The target was a DUF2190 domain-containing protein with the sequence: MSNATYNGAISYDVSGTIPKFSLVKLNAAGKIELAAATGAVFGAVTEPGSLSEDPRVDGNDILAVSFGHVGVKIRTDDEIAAGDAVFAAASGKAAAEGTVQVGVAARDSKNGVVITVLNGLPRA

The starting nanobody, numbered sequentially along its chain, was: EVQLVESGGGLVQAGGSLRLSCAASGSISNIEPEGWYRQAPGKQRVVVASITSGGRINYSNSVKGRFTISRDNAKNTVYLQMNSLKPEDTAVYYCWLILKNIKLYWGQGTQVTVSS

Backbone model:
């Protein structure tokens, strides 16, 4: 039975451990992994992912990925102001500066998270 | 549902001024941040200026002191006054806004060309 509804997101198999609120990329097998500070960013996840079979380990082996709609929360170590461009950082995080713009901050960052409208900046 | 229409672009000599306007219409219920981005040929679209619902204003370093963003809430219009224009300011300028429900809207863009 396929998913009947997901909030503008499509589900992808994980290839490893992904904390919630992470930027992700697609690997060569078509599975998602944490995005880097450089290279392509496919989207973001709001739930954790894991290949662990232990039910007490957070995360499913399939995750919904948001990529080109309204806002998502992304982990960040930076202070980012509402309206600022948001960049990819290592380990699926967002940063205030960088080379890969992923979106526009909808709010000031708070508690290590920035709400970002993904793909709010056309690449072409 | 929301439409943004930019105006005021054009060709101007270096050192000149232009004023861009962005009128918002449609189902506008609570603008959080809004502002201007620009995209020079072959480059990514980058922030120019932004203003929050609380009135906090930010400028990119490349335009600070030369450009001024302002808002007329009665008209749902945001402005960008661009003074002391330089050839490197040549770009398509896009207005944008984010509503409180975290939906982002972009205008169609207006060309600004600064000749030396």
């Amino acid at each position: 039975m396929s998913n009947a509804t997901y909030n503008g997101a499509i589900s992808y198999d994980v290839s490893g451990t992904i904390p919630k609120f992470s930027l992700v990329k697609l690997n060569a097998a078509g599975k998602i992994e944490l995005a880097a500070a450089t290279g392509a960013v496919f989207g973001a996840v709001t739930e954790p992912g894991s290949l662990s079979e232990d039910p007490r380990v957070d995360g499913n082996d399939i995750l919904a990925v948001s990529f080109g709609h309204v806002g998502v929360k992304i982990r960040t170590d930076d202070e980012i102001a509402a309206g600022d461009a948001v960049f990819a950082a290592a380990s699926g995080k967002a940063a205030a500066e960088g080379t890969v713009q992923v979106g526009v901050a909808a709010r000031d960052s708070k508690n290590g998270v920035v709400i970002t409208v993904l793909n709010g900046l056309p690449r072409a | 549902e929301v439409q943004l229409v930019e105006s005021g672009g054009g060709l101007v000599q270096a050192g000149g001024s232009l004023r861009l306007s962005c009128a918002a219409s449609g189902s506008i219920s609570n603008i959080e941040p809004e502002g201007w981005y620009r995209q020079a040929p072959g480059k990514q679209r980058v922030v120019v200026a932004s203003i929050t619902s609380g009135g906090r204003i930010n400028y990119s370093n490349s335009v600070k002191g030369r450009f001024t963003i302002s808002r007329d809430n009665a008209k749902n219009t945001v402005y960008l006054q661009m003074n002391s224009l330089k050839p490197e300011d040549t770009a398509v300028y896009y207005c944008w806004l984010i509503l409180k429900n975290i939906k982002l809207y972009w205008g169609q863009g207006t060309q600004v060309t600064v000749s030396s």

All structures and binding outcomes were estimated computationally, and none was measured.

Round 1 combined Trp96Met and Leu99Tyr in the binder's CDR3, where Trp96 packed on target Val104 and Leu99 grazed target Arg107. Modelled in complex with the target, the variant was seemingly a much weaker binder than the starting sequence. It could not be placed reliably. Methionine may have covered the valine less well than the broad indole ring, although either substitution could have been responsible.

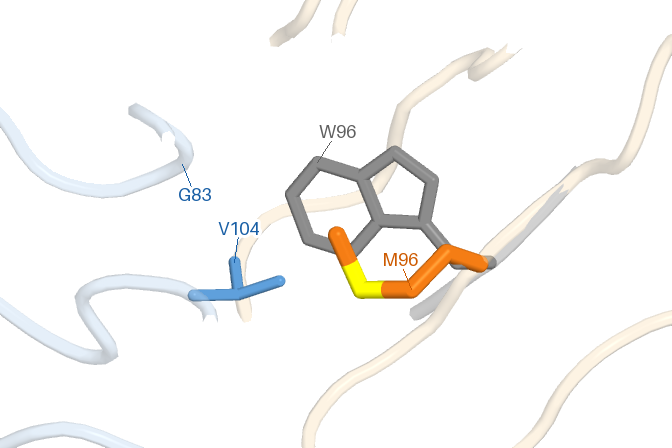
Trp96Met is overlaid on the parent pose near target Gly83 and Val104, with the old side chain gray, the new one orange and target residues blue. Each close-up shows one of several predicted models, with close polar atoms joined by dashes; the text goes by what most predictions agree on, which may be fewer bonds.

Round 2 paired Leu99Phe with Ile102Val, also in CDR3. Leu99 had only its marginal contact, whereas Ile102 lay against target Ala106 and Ile115. Benchmarked against the parent sequence, the variant ranked far lower for predicted binding. No dependable pose emerged. Valine may have been too short for this nonpolar patch, or the ring at 99 may have disturbed the loop.

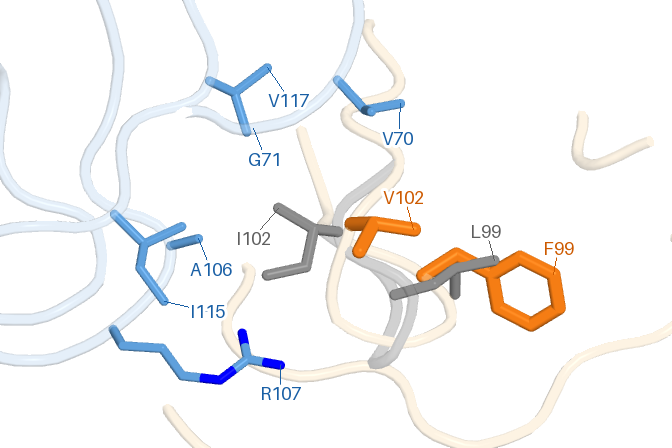
Leu99Phe and Ile102Val are overlaid on the parent pose near target Ala106, Arg107 and Ile115.

Round 3 introduced Leu99Tyr with Ile102Val, replacing the same neighbours of target Arg107, Ala106 and Ile115. The predicted verdict was a severely impaired binder. Its placement was again uncertain, and the hydroxyl distinguishing tyrosine from phenylalanine evidently offered no rescue.

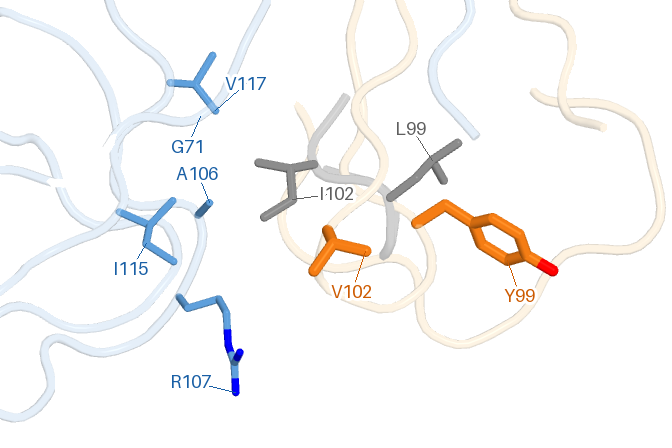
Leu99Tyr and Ile102Val are shown near target Ala106, Arg107 and Ile115.

Round 4 combined Arg56Ser in CDR2 with Leu99Glu. Arg56 formed a salt bridge with target Asp108, and Leu99 sat at the edge of target Arg107. The modelled variant appeared to bind much more weakly than the parent sequence. No binding mode was well defined. Serine could not preserve the salt bridge, and any attraction between Glu99 and the target arginine was apparently insufficient.

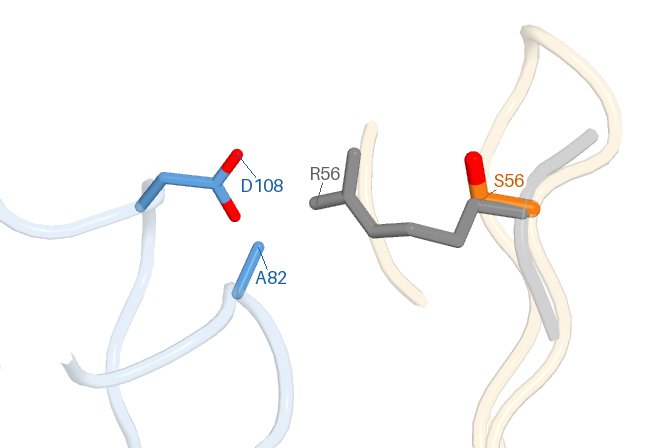
Arg56Ser is overlaid on the parent pose near target Ala82 and Asp108.

Round 5 joined Leu99Tyr to Lys100Arg. Beside the lightly engaged Leu99, the backbone of Lys100 hydrogen-bonded to target Arg107. Against the parent sequence, the variant ranked lower for predicted binding. Its pose was unresolved, although arginine conserved the charge. Every replacement of Leu99 had now accompanied a decline, hinting at a role in loop shape, but none had been tested alone.

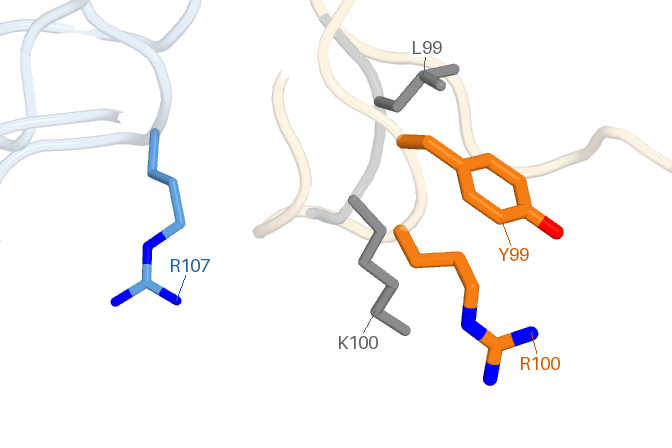
Leu99Tyr and Lys100Arg are shown with target Arg107.

Round 6 combined Arg56Trp and Trp96Phe, altering the salt bridge to target Asp108 and the packing on target Val104. The computed verdict was a greatly impaired binder. The model settled on no convincing arrangement. Loss of the positive charge and shrinkage of the aromatic surface at 96 were both plausible causes.

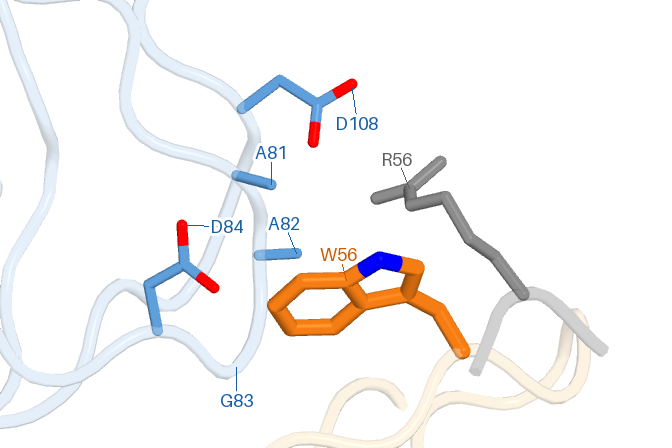
Arg56Trp is shown near target Ala82, Asp84 and Asp108.

Round 7 paired Glu32Asn in CDR1 with Leu104Met in CDR3. Glu32 rested against target Arg107, and Leu104 against target Val117 and Gly120. Modelled with the target, this variant was seemingly a stronger binder, and it became the parent sequence. The backbones of Asn32 and Leu99 now hydrogen-bonded to target Arg107, while Met104 retained target Val117. In the framework, Trp106 exchanged its contacts with target Gly120 for packing on target His69, and Arg45 left target Pro122. Flexible methionine may have let the interface settle differently, but the two contributions could not be separated.

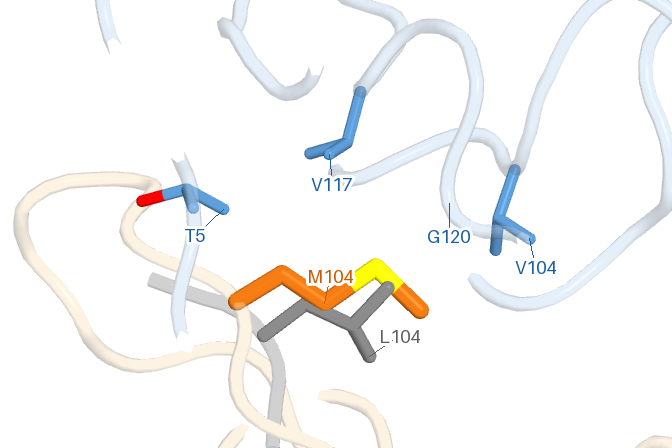
Leu104Met is shown near target Val104, Val117 and Gly120.

Round 8 introduced Pro33Ala in CDR1 and Ser50His in CDR2. Pro33 packed on target Ala82, Gly83 and Ala106, and Ser50 also met that glycine. Relative to the new parent sequence, the variant ranked far lower for predicted binding. It had no trustworthy pose. These small target residues allow a close approach, which histidine may have obstructed, while alanine lacked proline's rigidity and ring surface.

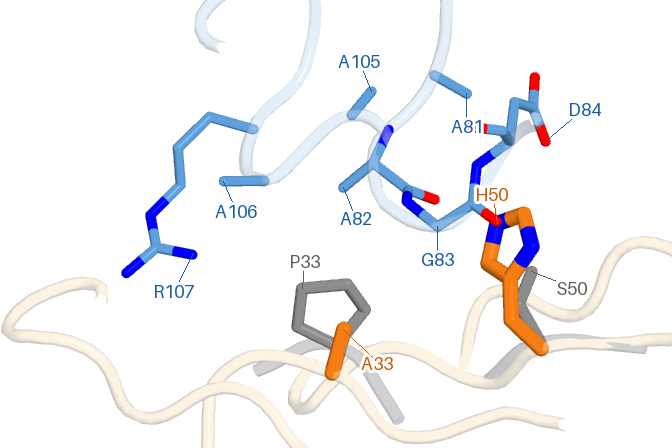
Pro33Ala and Ser50His are overlaid on the parent pose near target Ala82, Gly83 and Ala106.

Round 9 combined Asn58Tyr in CDR2 with Trp96Ala. Asn58 hydrogen-bonded to target Asp84, and Trp96 covered target Val104. The prediction was a severely impaired binder. Its position on the target was indeterminate. Alanine removed the whole indole ring, probably leaving a gap, and tyrosine may have added crowding near the aspartate.

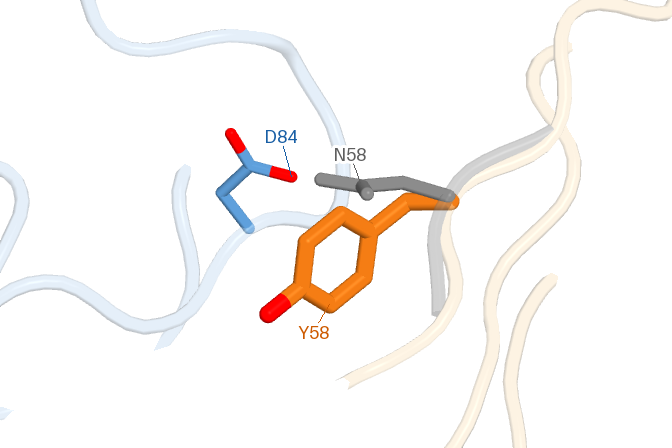
Asn58Tyr is overlaid on the parent pose beside target Asp84.

Round 10 paired Arg56Ile with Lys103Arg in CDR3. Arg56 bridged to target Asp108, whereas Lys103 only brushed target Thr5. In the modelled complex, the variant was seemingly a much weaker binder. No reliable contacts could be assigned. Removing an ion pair seemed a likelier cause than the conservative exchange at 103.

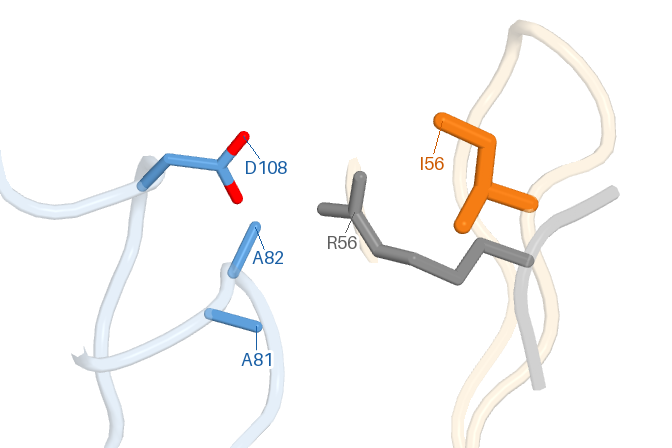
Arg56Ile is shown near target Ala81, Ala82 and Asp108.

Round 11 combined Pro33Ala with Ile102Leu. Pro33 lay on target Ala82, Gly83 and Ala106, and Ile102 now packed on target Ala106 and Arg107. Compared with the parent sequence, the variant ranked far lower for predicted binding. Docking was uncertain. Pro33Ala was shared with round 8, casting suspicion on the loss of proline without isolating it.

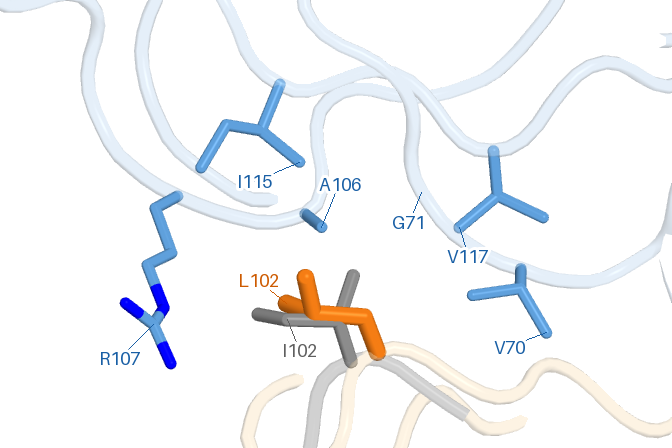
Ile102Leu is shown near target Gly71, Ala106, Arg107 and Ile115.

Round 12 combined Lys100Ser with Ile102Leu. Both original residues contacted target Arg107, Lys100 through its backbone and Ile102 through packing that extended to target Ala106. The predicted verdict was an improved binder, and both substitutions were carried forward. Ser100 made little contact, but Leu102 packed on target Arg107 and Ile115 and formed a main-chain hydrogen bond with target Gly71. Binder Lys103 and Thr52 gained packing on target Val70 and Ala82, respectively, and framework Gln44 bonded to the backbone of target Gln101. Together the substitutions may have brought CDR3 closer to the target backbone. Leucine was evidently acceptable here, which further implicated Pro33Ala in round 11.

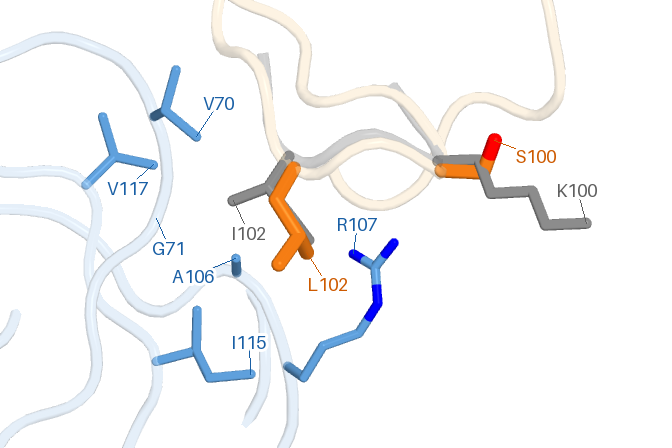
Lys100Ser and Ile102Leu are shown near target Val70, Gly71, Arg107 and Ile115.

Round 13 tested Asn58Ala alone, removing the side chain that hydrogen-bonded to target Asp84. The modelled variant appeared to be a stronger binder and became the parent sequence. Ala58 scarcely reached the aspartate, and binder Arg56 lost its salt bridge with target Asp108. These losses did not explain the gain. Arg56 was paired with target Asp84 in this model, so a smaller neighbour may have given that interaction more room.

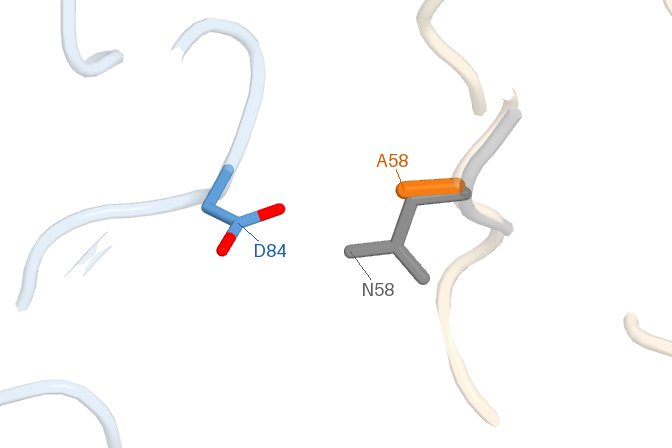
Asn58Ala is shown beside target Asp84.

Round 14 introduced Arg56Gln and Leu102Phe. Besides bridging to target Asp84, Arg56 hydrogen-bonded to the backbone of target Ala82, while Leu102 contacted target Gly71, Arg107 and Ile115. Benchmarked against the parent sequence, the variant ranked far lower for predicted binding. It yielded no credible pose. Neutral glutamine could not form the ion pair, and phenylalanine's bulk may also have mattered.

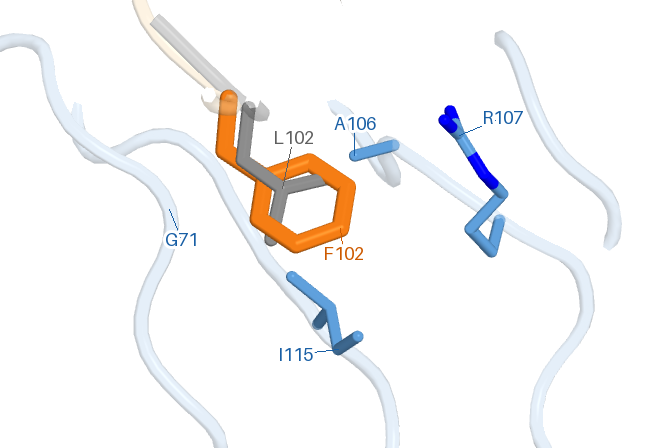
Leu102Phe is shown near target Gly71, Ala106, Arg107 and Ile115.

Round 15 paired Ser50Gly with Met104Phe. Ser50 packed on target Gly83 and hydrogen-bonded to its backbone, while Met104 packed on target Val117 and shared a main-chain hydrogen bond with target His69. The computed verdict was a greatly impaired binder. Gly50 made almost no contact, and Phe104 packed on both of methionine's partners but lacked the hydrogen bond. Binder Leu102 and Lys103 lost their links to target Gly71 and Val70. New contacts from binder Tyr37, Arg45 and Leu99 did not compensate. The ring may have displaced CDR3, although the missing serine hydroxyl could equally have contributed.

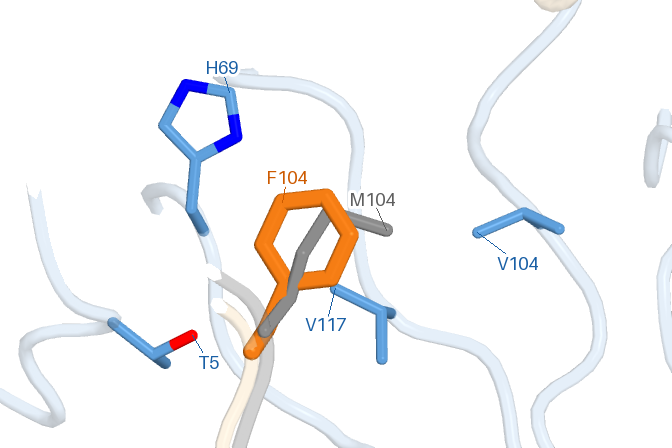
Met104Phe is shown near target His69, Val104 and Val117.

Round 16 combined Arg56Lys with Leu102Phe, again replacing the partner of target Ala82 and Asp84 and that of target Gly71, Arg107 and Ile115. Modelled in complex, the variant was seemingly a much weaker binder. Phe102 preserved leucine's contacts, but Lys56 merely grazed target Ala81, and framework Val47 lost its packing on target Gln101. This pointed to position 56, where positive charge alone apparently could not replace the reach and multiple hydrogen-bond donors of arginine.

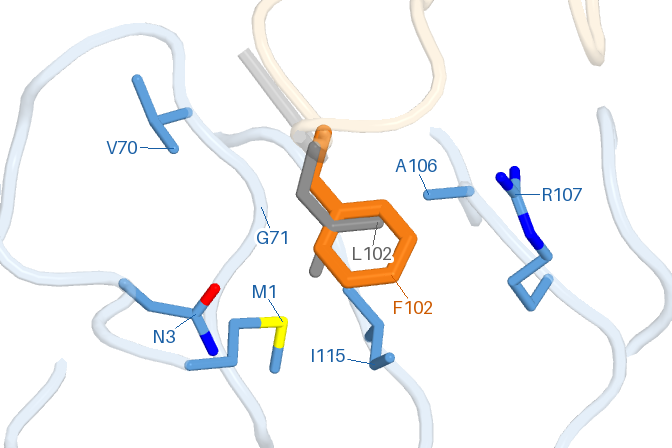
Leu102Phe is shown near target Val70, Gly71, Arg107 and Ile115.

Round 17 tested Asn101Lys, at a CDR3 position that only skimmed target Val70. Against the parent sequence, the variant ranked lower for predicted binding. Lys101 found no consistent partner, and binder residues 102 to 104 lost their links to target Gly71, Val70 and His69. Binder Met104 and Tyr105 instead engaged target Thr5 and Ala4, respectively. Asparagine, which is common in tight turns, may therefore have supported the loop's conformation.

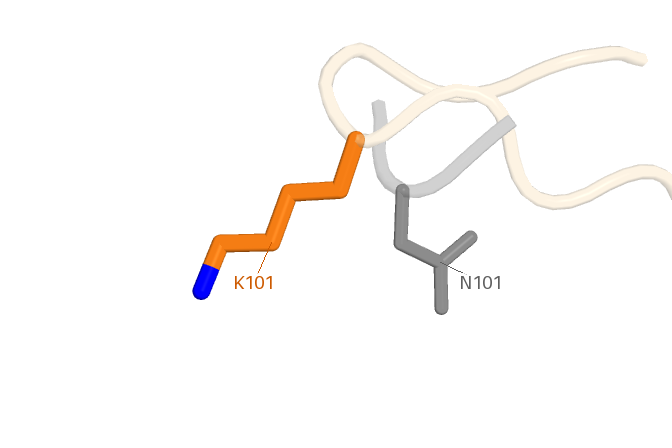
Asn101Lys is shown with no target residue close enough to be drawn.

Round 18 tested Arg56Tyr alone, replacing the side chain that joined target Ala82 and Asp84. The predicted verdict was a severely impaired binder. No pose could be assigned with confidence. This isolated the importance of Arg56, presumably because a neutral ring could not reproduce its salt bridge and backbone hydrogen bond together.

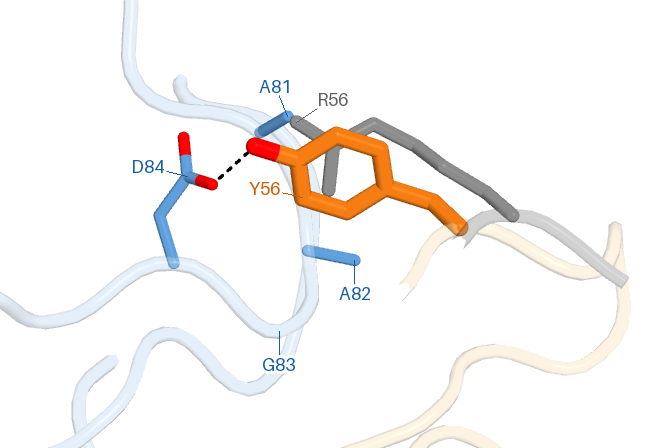
Arg56Tyr is shown near target Ala81, Ala82, Gly83 and Asp84.

Round 19 combined Arg56Thr with Leu102Arg, altering the contacts with target Ala82 and Asp84 and with target Gly71, Arg107 and Ile115. The modelled variant appeared to bind much more weakly than the parent sequence. Its orientation remained undetermined. Threonine was short and uncharged, while Arg102 would have put a positive charge beside a target arginine and a nonpolar isoleucine.

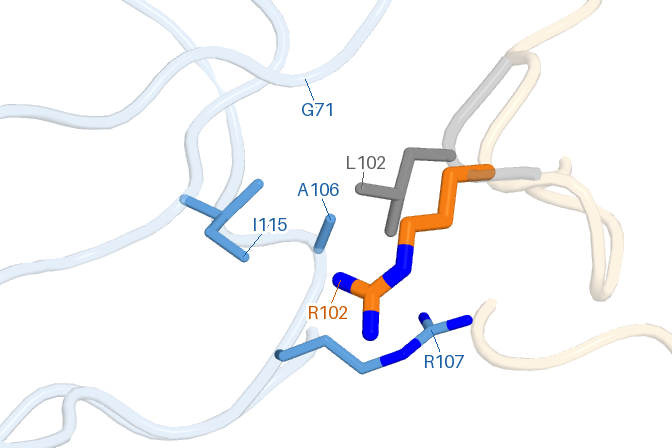
Leu102Arg is overlaid on the parent pose near target Gly71, Arg107 and Ile115.

The best design was that of round 13, carrying Glu32Asn, Asn58Ala, Lys100Ser, Ile102Leu and Leu104Met. It had a confidently modelled interface and ranked far above the start for predicted binding.

Its sequence was: EVQLVESGGGLVQAGGSLRLSCAASGSISNINPEGWYRQAPGKQRVVVASITSGGRIAYSNSVKGRFTISRDNAKNTVYLQMNSLKPEDTAVYYCWLILSNLKMYWGQGTQVTVSS

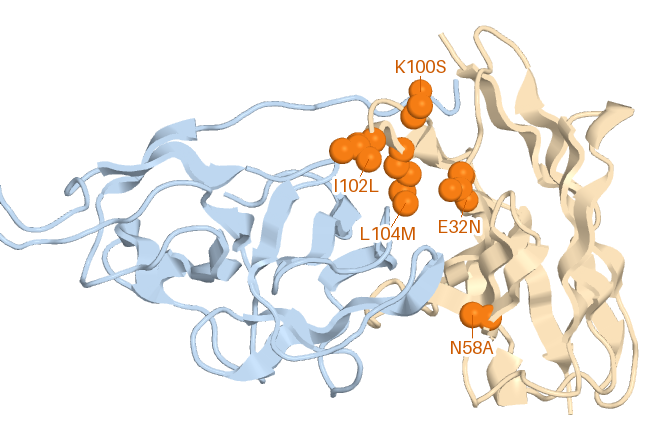
The final complex is shown with the target pale blue, the binder pale orange and the substituted side chains as orange spheres.

The predictions favored a binder that covered the target's small nonpolar residues and hydrogen-bonded to its exposed backbone. Binder Trp96 and Ile98 supplied hydrophobic cover for target Val104, Ala106 and Val117, while compact Pro33, Ser50 and Thr52 fitted around target Ala82 and Gly83. Leu102 and Met104 combined aliphatic packing with main-chain bonds to target Gly71 and His69, and the backbone of Asn32 engaged target Arg107. Framework Tyr37, residues 44 to 47 and Trp106 extended the interface over target Asn119, Gln101 and His69. The clearest side-chain preference was arginine at 56, facing target Asp84, with alanine favored at nearby 58.

The predictions disfavored every replacement of Arg56, including lysine, as well as lysine at 101. On the weaker evidence of paired substitutions, they also argued against shrinking Trp96, replacing Pro33, Ser50 or Leu99, putting valine, phenylalanine or arginine at 102, and placing an aromatic ring at 104.